Side-chain choices in a minibinder against a cupin domain protein

The target is a cupin domain-containing protein from Haloarculaceae.

Target sequence: MKQCPYPDCAWQAIAPSTEGARQAYMTHVVDEHLLATDAISVDPFEAPPGHTSDPRSHDTAQVVIVFEGELVLHTEDASVELSTSDSMRIDAGESHYSENPGDRPCVGLRVSTPGPEFSGGIPG

Starting binder sequence: SRVFRGLSSEQRELMREFLEDMREFLREARERYGIDIDDEEVREEVRAKFREVLYRNVEFIIDLVELLNQ

Folding the sequences together gives this model.
């Protein structure tokens, strides 16, 4: 049985099989949260070699995914190096900044819960 | 933990398919309107293509949603 991951949603999968429950769960999350409510924002980024951002924070949580290259995310608690296929969640309100110390562009994706606007392609 | 490092063989296959779909989606979005989607008609076109990516990669996307809501 799969419970909806959104904290204010009581929906859970009901199906005669484990696979049926999994399919219902995936359909519910995509249709009722991601598509119906614009509950996800996807913001591509490309950070050139030597990129460094200003410290920033956001009202919503986000996940940063690195597709190519490297990115370092600096939070108050840690500095985390992400390479290809790595991802990291940054919490709502968490102050952070990003840098690309490598010699290649870092291409990636920032995925967040609903925000009012695109953030302009800055990683983090 | 909020950092995810490396992938199993199965996860790599899912991620590879996701990366391929996302690279194509991003290329098309950039070509269409340079990723500037303030225009409502452009936004709807981009959202429809993104819906296709979500459904094709739902297992990976669900993992991302679970991370966002931890």
């Amino acid at each position: 049985m799969k419970q909806c991951p959104y904290p204010d949603c009581a929906w859970q999968a009901i199906a005669p099989s484990t696979e049926g429950a999994r399919q219902a769960y995936m359909t519910h999350v995509v249709d009722e949260h991601l598509l119906a409510t614009d509950a996800i924002s996807v913001d591509p980024f490309e950070a050139p070699p030597g990129h460094t951002s200003d410290p920033r924070s956001h009202d919503t949580a986000q996940v940063v995914i690195v597709f190519e290259g490297e990115l370092v995310l600096h939070t108050e608690d840690a500095s985390v190096e992400l390479s290809t296929s790595d991802s990291m969640r940054i919490d709502a309100g968490e102050s952070h900044y990003s840098e690309n110390p490598g010699d290649r562009p870092c291409v990636g994706l920032r995925v967040s819960t609903p925000g009012p606007e695109f953030s302009g392609g800055i990683p983090g | 933990s909020r950092v995810f490092r490396g992938l199993s063989s199965e996860q790599r296959e899912l991620m590879r398919e996701f990366l391929e779909d996302m690279r194509e989606f991003l290329r098309e979005a950039r070509e269409r309107y340079g990723i500037d989607i303030d225009d409502e008609e452009v936004r709807e076109e981009v959202r429809a293509k993104f819906r296709e990516v979500l459904y094709r990669n739902v297992e990976f996307i669900i993992d991302l949603v679970e991370l966002l809501n931890q």

All structures and binding effects described here are computed, and none has been measured.

In this binder, F50K+Y55R+V58A+N69T is predicted to boost binding greatly. All four sites lie in helix 2. Where F50 only grazes target I40, K50 hydrogen-bonds to the backbone of target I40 and G124, and T69 trades packing on target Y6 for a hydrogen bond to the P5 backbone. R55 keeps target L35 but loses V30 and D31, while A58 gives up target M26. The new hydrogen bonds may help, though no mutation is tested alone. This variant becomes the working design.

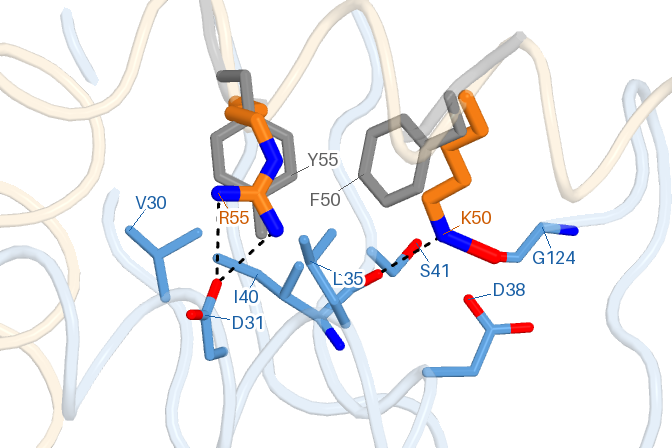
F50K and Y55R near target D31, L35, I40 and G124, with the old binder laid onto the new pose, old side chains gray, new ones orange and target residues blue. The close-ups each come from a single predicted structure, whose polar contacts are dashed; the text goes by what most predictions agree on, which may be fewer bonds.

Against the working design, K50A+Q70R is predicted to make a far poorer binder. No reliable bound arrangement emerges. Alanine cannot supply the side-chain hydrogen bonds of K50, a plausible cause, although the change at the binder's last residue, beside target R89, may also matter.

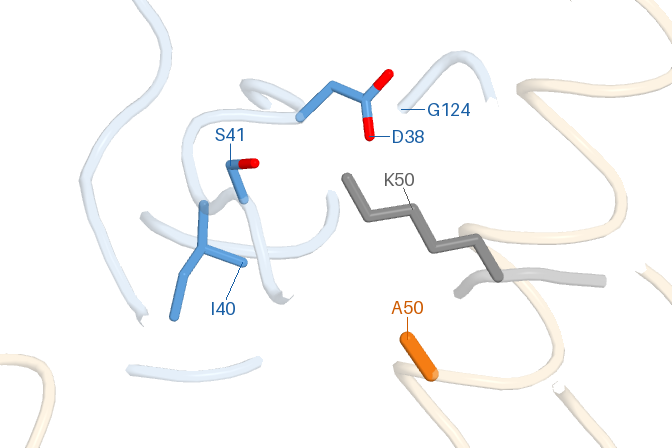
K50A near target I40 and G124, with the variant laid onto the earlier pose.

Introducing V65Y is expected to raise binding to the target. In helix 2, valine rests on target P5 and Y6, whereas tyrosine reaches L34, A39 and I40. The larger ring probably suits this nonpolar patch, and binder K50 also gains a salt bridge with target D43. V65Y joins the working design.

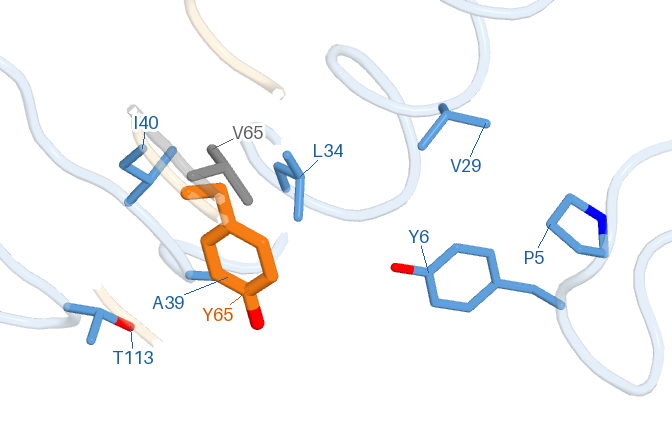
V65Y among target P5, Y6, L34, A39 and I40.

For M15V+R16I+L64K+L68Q, the computed verdict is much worse binding. The variant cannot be placed on the target with confidence. Beforehand, M15 and R16 in helix 1 touch target F67, while L64 and L68 in helix 2 cover target V42, V63 and V111. Burying polar groups against those valines is probably costly.

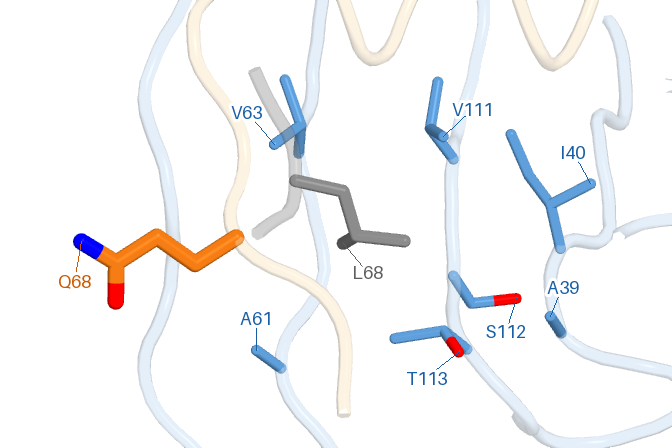
L68Q near target A61, V63 and V111, with the variant laid onto the earlier pose.

In this binder, R12K+F18A+L54A+L64K sharply reduces predicted binding. K12 in helix 1 loses the arginine's hydrogen bonds to target F67 and S85, and K64 leaves target V42 and V111 for I65 and S87. The binder shifts, plausibly because the alanines remove nonpolar bulk from both helices while K64 brings charge to a greasy surface.

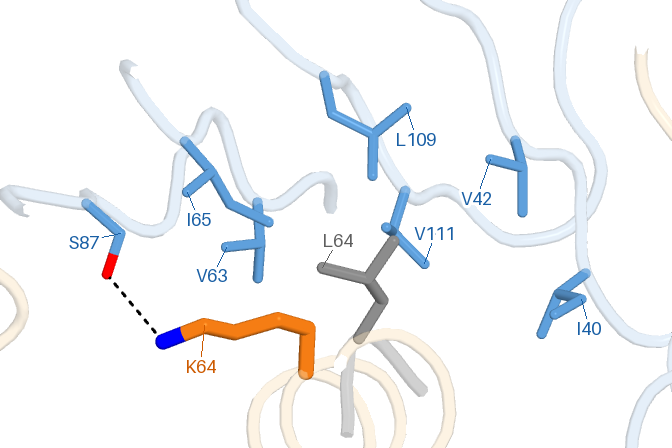
L64K among target V42, I65, S87 and V111.

Against the working design, R23K+E59D is predicted to give a much weaker binder. Both mutations conserve charge, but the shorter D59 in helix 2 loses the salt bridge to target R22, which suggests that reach matters. K23 in helix 1 gains a bridge to target E68, while binder R12 loses its hold on target F67.

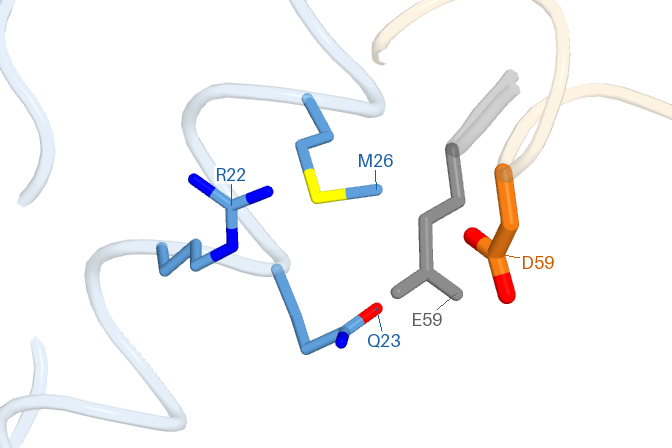
E59D beside target R22, Q23 and M26.

Introducing F18D+L68N is expected to lower binding steeply. D18 in helix 1 abandons target V42 and L109. N68 keeps target V63 and hydrogen-bonds to S87 and R89, but loses the rest of the leucine's packing. The new polar contacts apparently cannot replace buried hydrophobic surface.

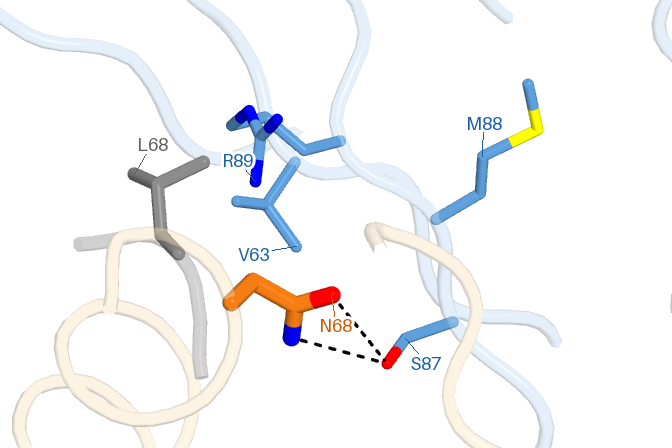
L68N near target V63, S87 and R89, with the old binder laid onto the new pose.

For L19P+R47K, the modelled verdict is far worse binding. L19 lies against target F67 and L109, whereas proline makes no lasting contact and, lacking a backbone NH, may disturb helix 1. In helix 2, K47 also loses the arginine's salt bridge to target E117.

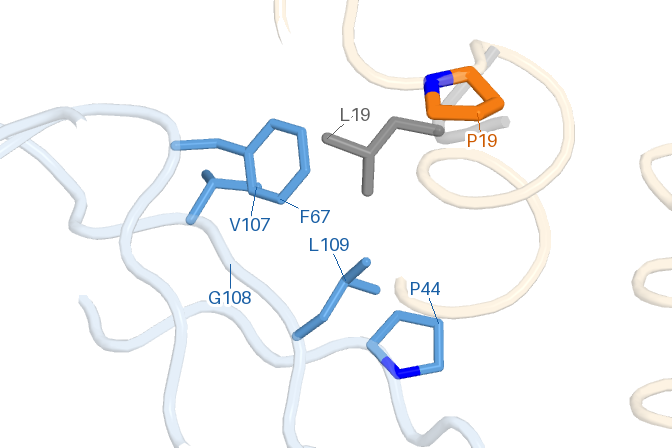
L19P near target F67 and L109.

In this binder, R5N+L64Y is predicted to reduce binding severely. On the binder's strand, N5 exchanges a salt bridge with target D86 for a hydrogen bond and no longer reaches the target E81 backbone. Y64 spreads onto target V63, I65 and S87, but binder G6 loses its backbone hydrogen bonds, so the ring may be crowding the strand aside.

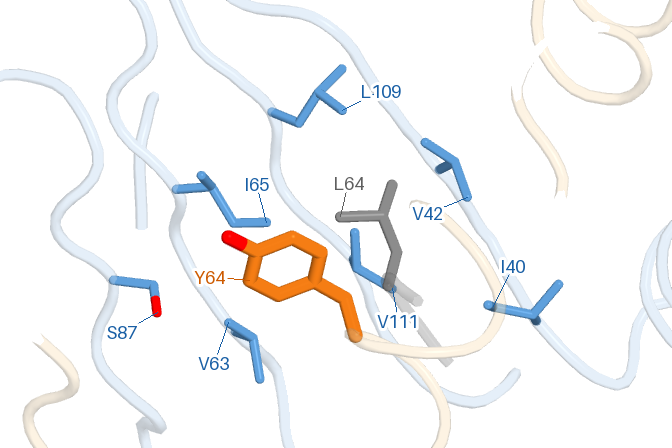
L64Y among target V63, I65, S87 and V111.

Against the working design, M15T+L26M+V46I+R51K is predicted to leave binding about unchanged. T15 keeps target F67 and L109 but loses I65 and G108, M26 lets go of target P44, and binder position 46 stays out of contact. In helix 2, K51 pairs with target D38 in place of D31. New contacts, including binder F18 on target P44, may offset the losses. These mutations are not kept.

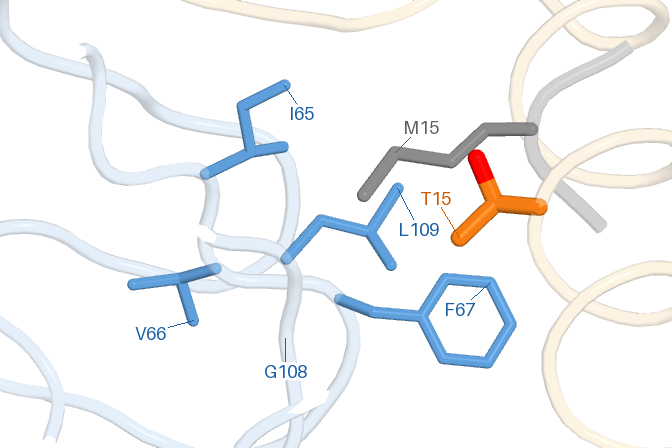
M15T beside target I65, F67, G108 and L109.

Introducing R2K+D36R is expected to raise binding. K2 retains the strand's backbone pairing with target R89 but sheds packing on M88 and a salt bridge with E94, and R36 sits in a binder loop with no stable target contact. The gain may be indirect, since binder S1 and L67 form new backbone hydrogen bonds to target D91 and R89, respectively. Both mutations enter the working design.

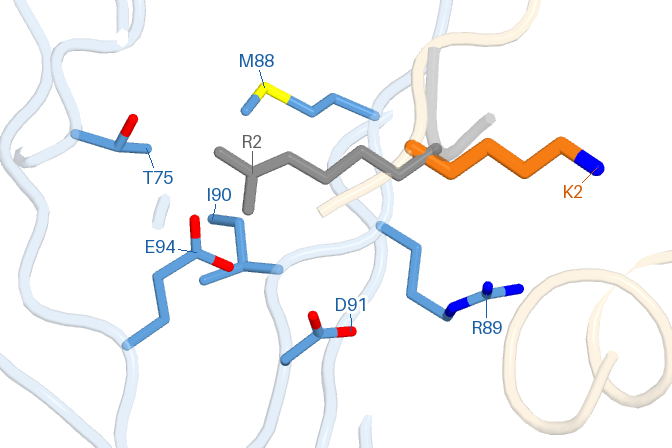
R2K near target M88, R89, D91 and E94.

For K2R+E44A+A48R+R51K, the computed verdict is roughly steady binding. R2 recovers target M88 and E94 while the new bonds from binder S1 and L67 disappear, perhaps an even trade here. Positions 44 and 48 in helix 2 do not engage the target, and K51 again pairs with target D38. The working design stays as it is.

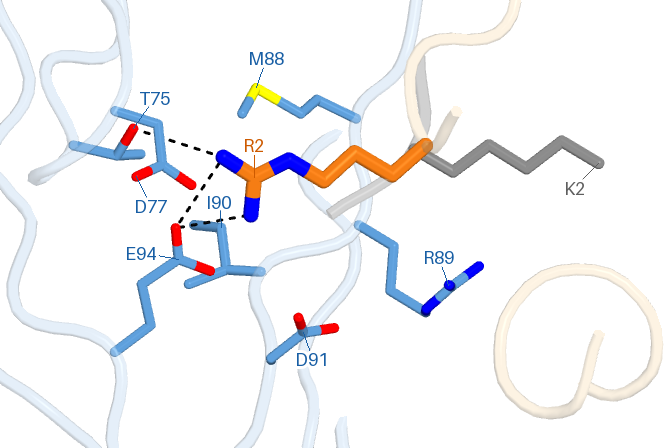
K2R near target M88, R89 and E94.

In this binder, K2R+S9R+R51L+R56K greatly reduces predicted binding. R2 keeps its pairing with target R89, and binder positions 9 and 56 make no lasting contact. L51 loses the salt bridge to target D31 and the packing on L35 and A36. Since variants with K51 hold steady, removing this charge is the likeliest cause.

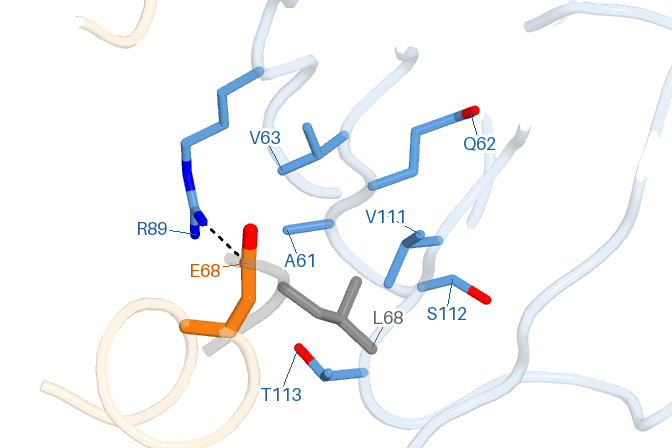
L68E near target A61, V63 and V111.

Against the working design, G6S+R16L+K50R+L68E is predicted to make a far poorer binder, with no dependable bound structure. E68 would push a charge into the leucine's nonpolar site at target V63 and V111. The other mutations may disturb the backbone bonds from binder G6 to target S85 and D86, the packing of binder R16 on target F67, or the bridge from binder K50 to target D43.

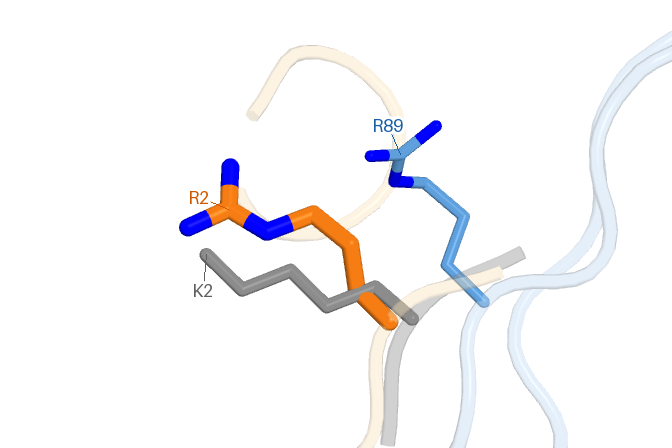
K2R beside target R89.

Introducing M15I+E66N is expected to lower binding. I15 holds target F67 and L109 but loses I65 and G108, while position 66 in helix 2 has no persistent contact before or after. Suspicion therefore falls on M15I.

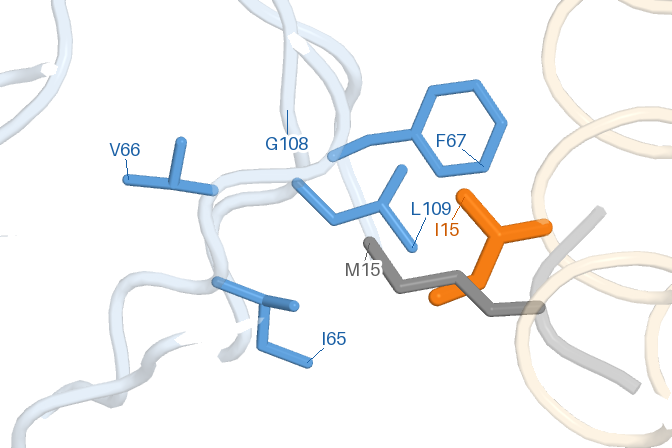
M15I among target I65, F67, G108 and L109.

For R12M+L67E+L68W+Q70E, the modelled verdict is much worse binding. M12 still touches target F67 and S85 but lacks the arginine's hydrogen bonds, and E67 and E70 at the binder's end lose touch with target R89. W68 keeps target V63 and V111 but moves off A61, Q62 and S112 toward I40 and T113, so it may be too bulky for the leucine's site.

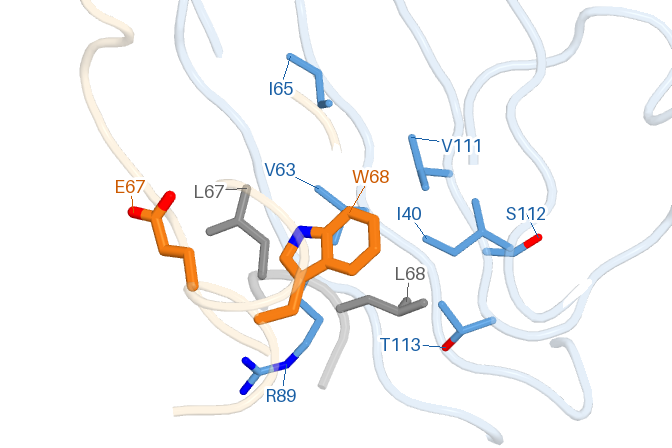
L68W and L67E near target I40, V63, R89 and V111.

In this binder, M15I alone is predicted to reduce binding. Target I65 and G108 are again lost, as is the bridge from binder R51 to target D31. Flexible methionine may fit better than branched isoleucine. Yet threonine, also branched, loses the same packing in a variant that holds steady, so local contacts are only part of the explanation.

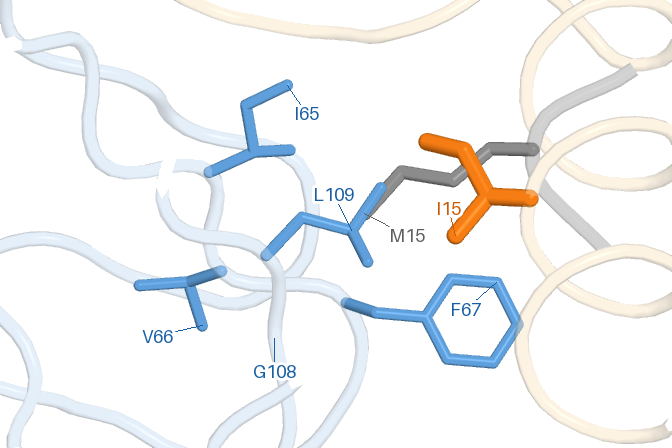
M15I beside target I65, F67, G108 and L109.

Against the working design, F18W is predicted to give a far weaker binder. Tryptophan fails to keep the phenylalanine's contacts with target V42 and L109, and binder S1, V3 and G6 lose contacts too, although K2 gains salt bridges. As variants with A18 and D18 also fare badly, this site seems to need a hydrophobic group of about phenylalanine's size.

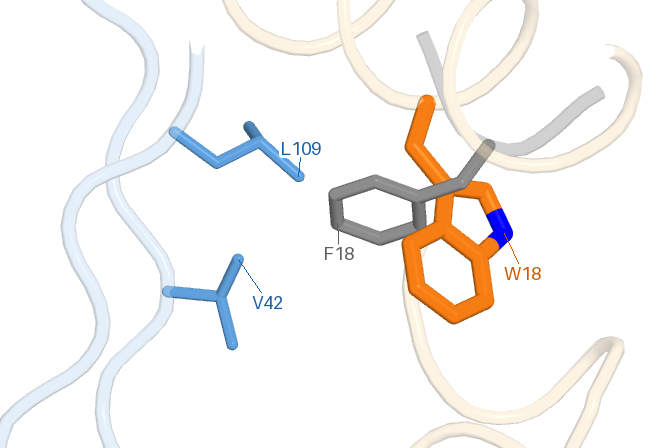
F18W beside target V42 and L109.

The best design overall carries R2K+D36R+F50K+Y55R+V58A+V65Y+N69T and is predicted to bind far better than the start, with a confidently modelled interface.

Final binder sequence: SKVFRGLSSEQRELMREFLEDMREFLREARERYGIRIDDEEVREEVRAKKREVLRRNAEFIIDLYELLTQ

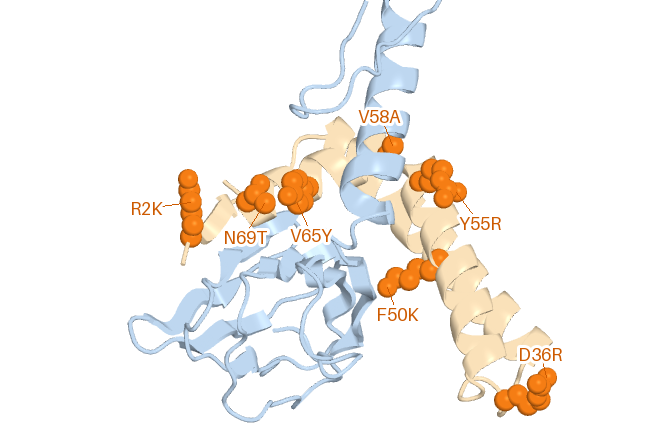
The final complex, with the target pale blue, the binder pale orange and side chains that differ from the start as orange spheres.

The predictions favor a binder whose strand pairs with target S87 and R89 and whose helices cover the nonpolar surface around target V42, V63, I65, F67, L109 and V111. Binder M15, F18, L19, L64 and L68 supply that packing, and tyrosine at 65 extends it to target L34, A39 and I40. Around this core they favor long charged side chains: binder R5 against target D86, R12 against S85 and the F67 backbone, K50 against D43, arginine or lysine at 51 against D31 or D38, and E59 against R22.

Single mutations argue against isoleucine at binder position 15 and tryptophan at 18. With less certainty, because the mutations come in groups, the predictions also disfavor polar or oversized residues at 64 and 68, small or acidic ones at 18, proline at 19, a shorter acid at 59, and loss of positive charge at 50 or 51.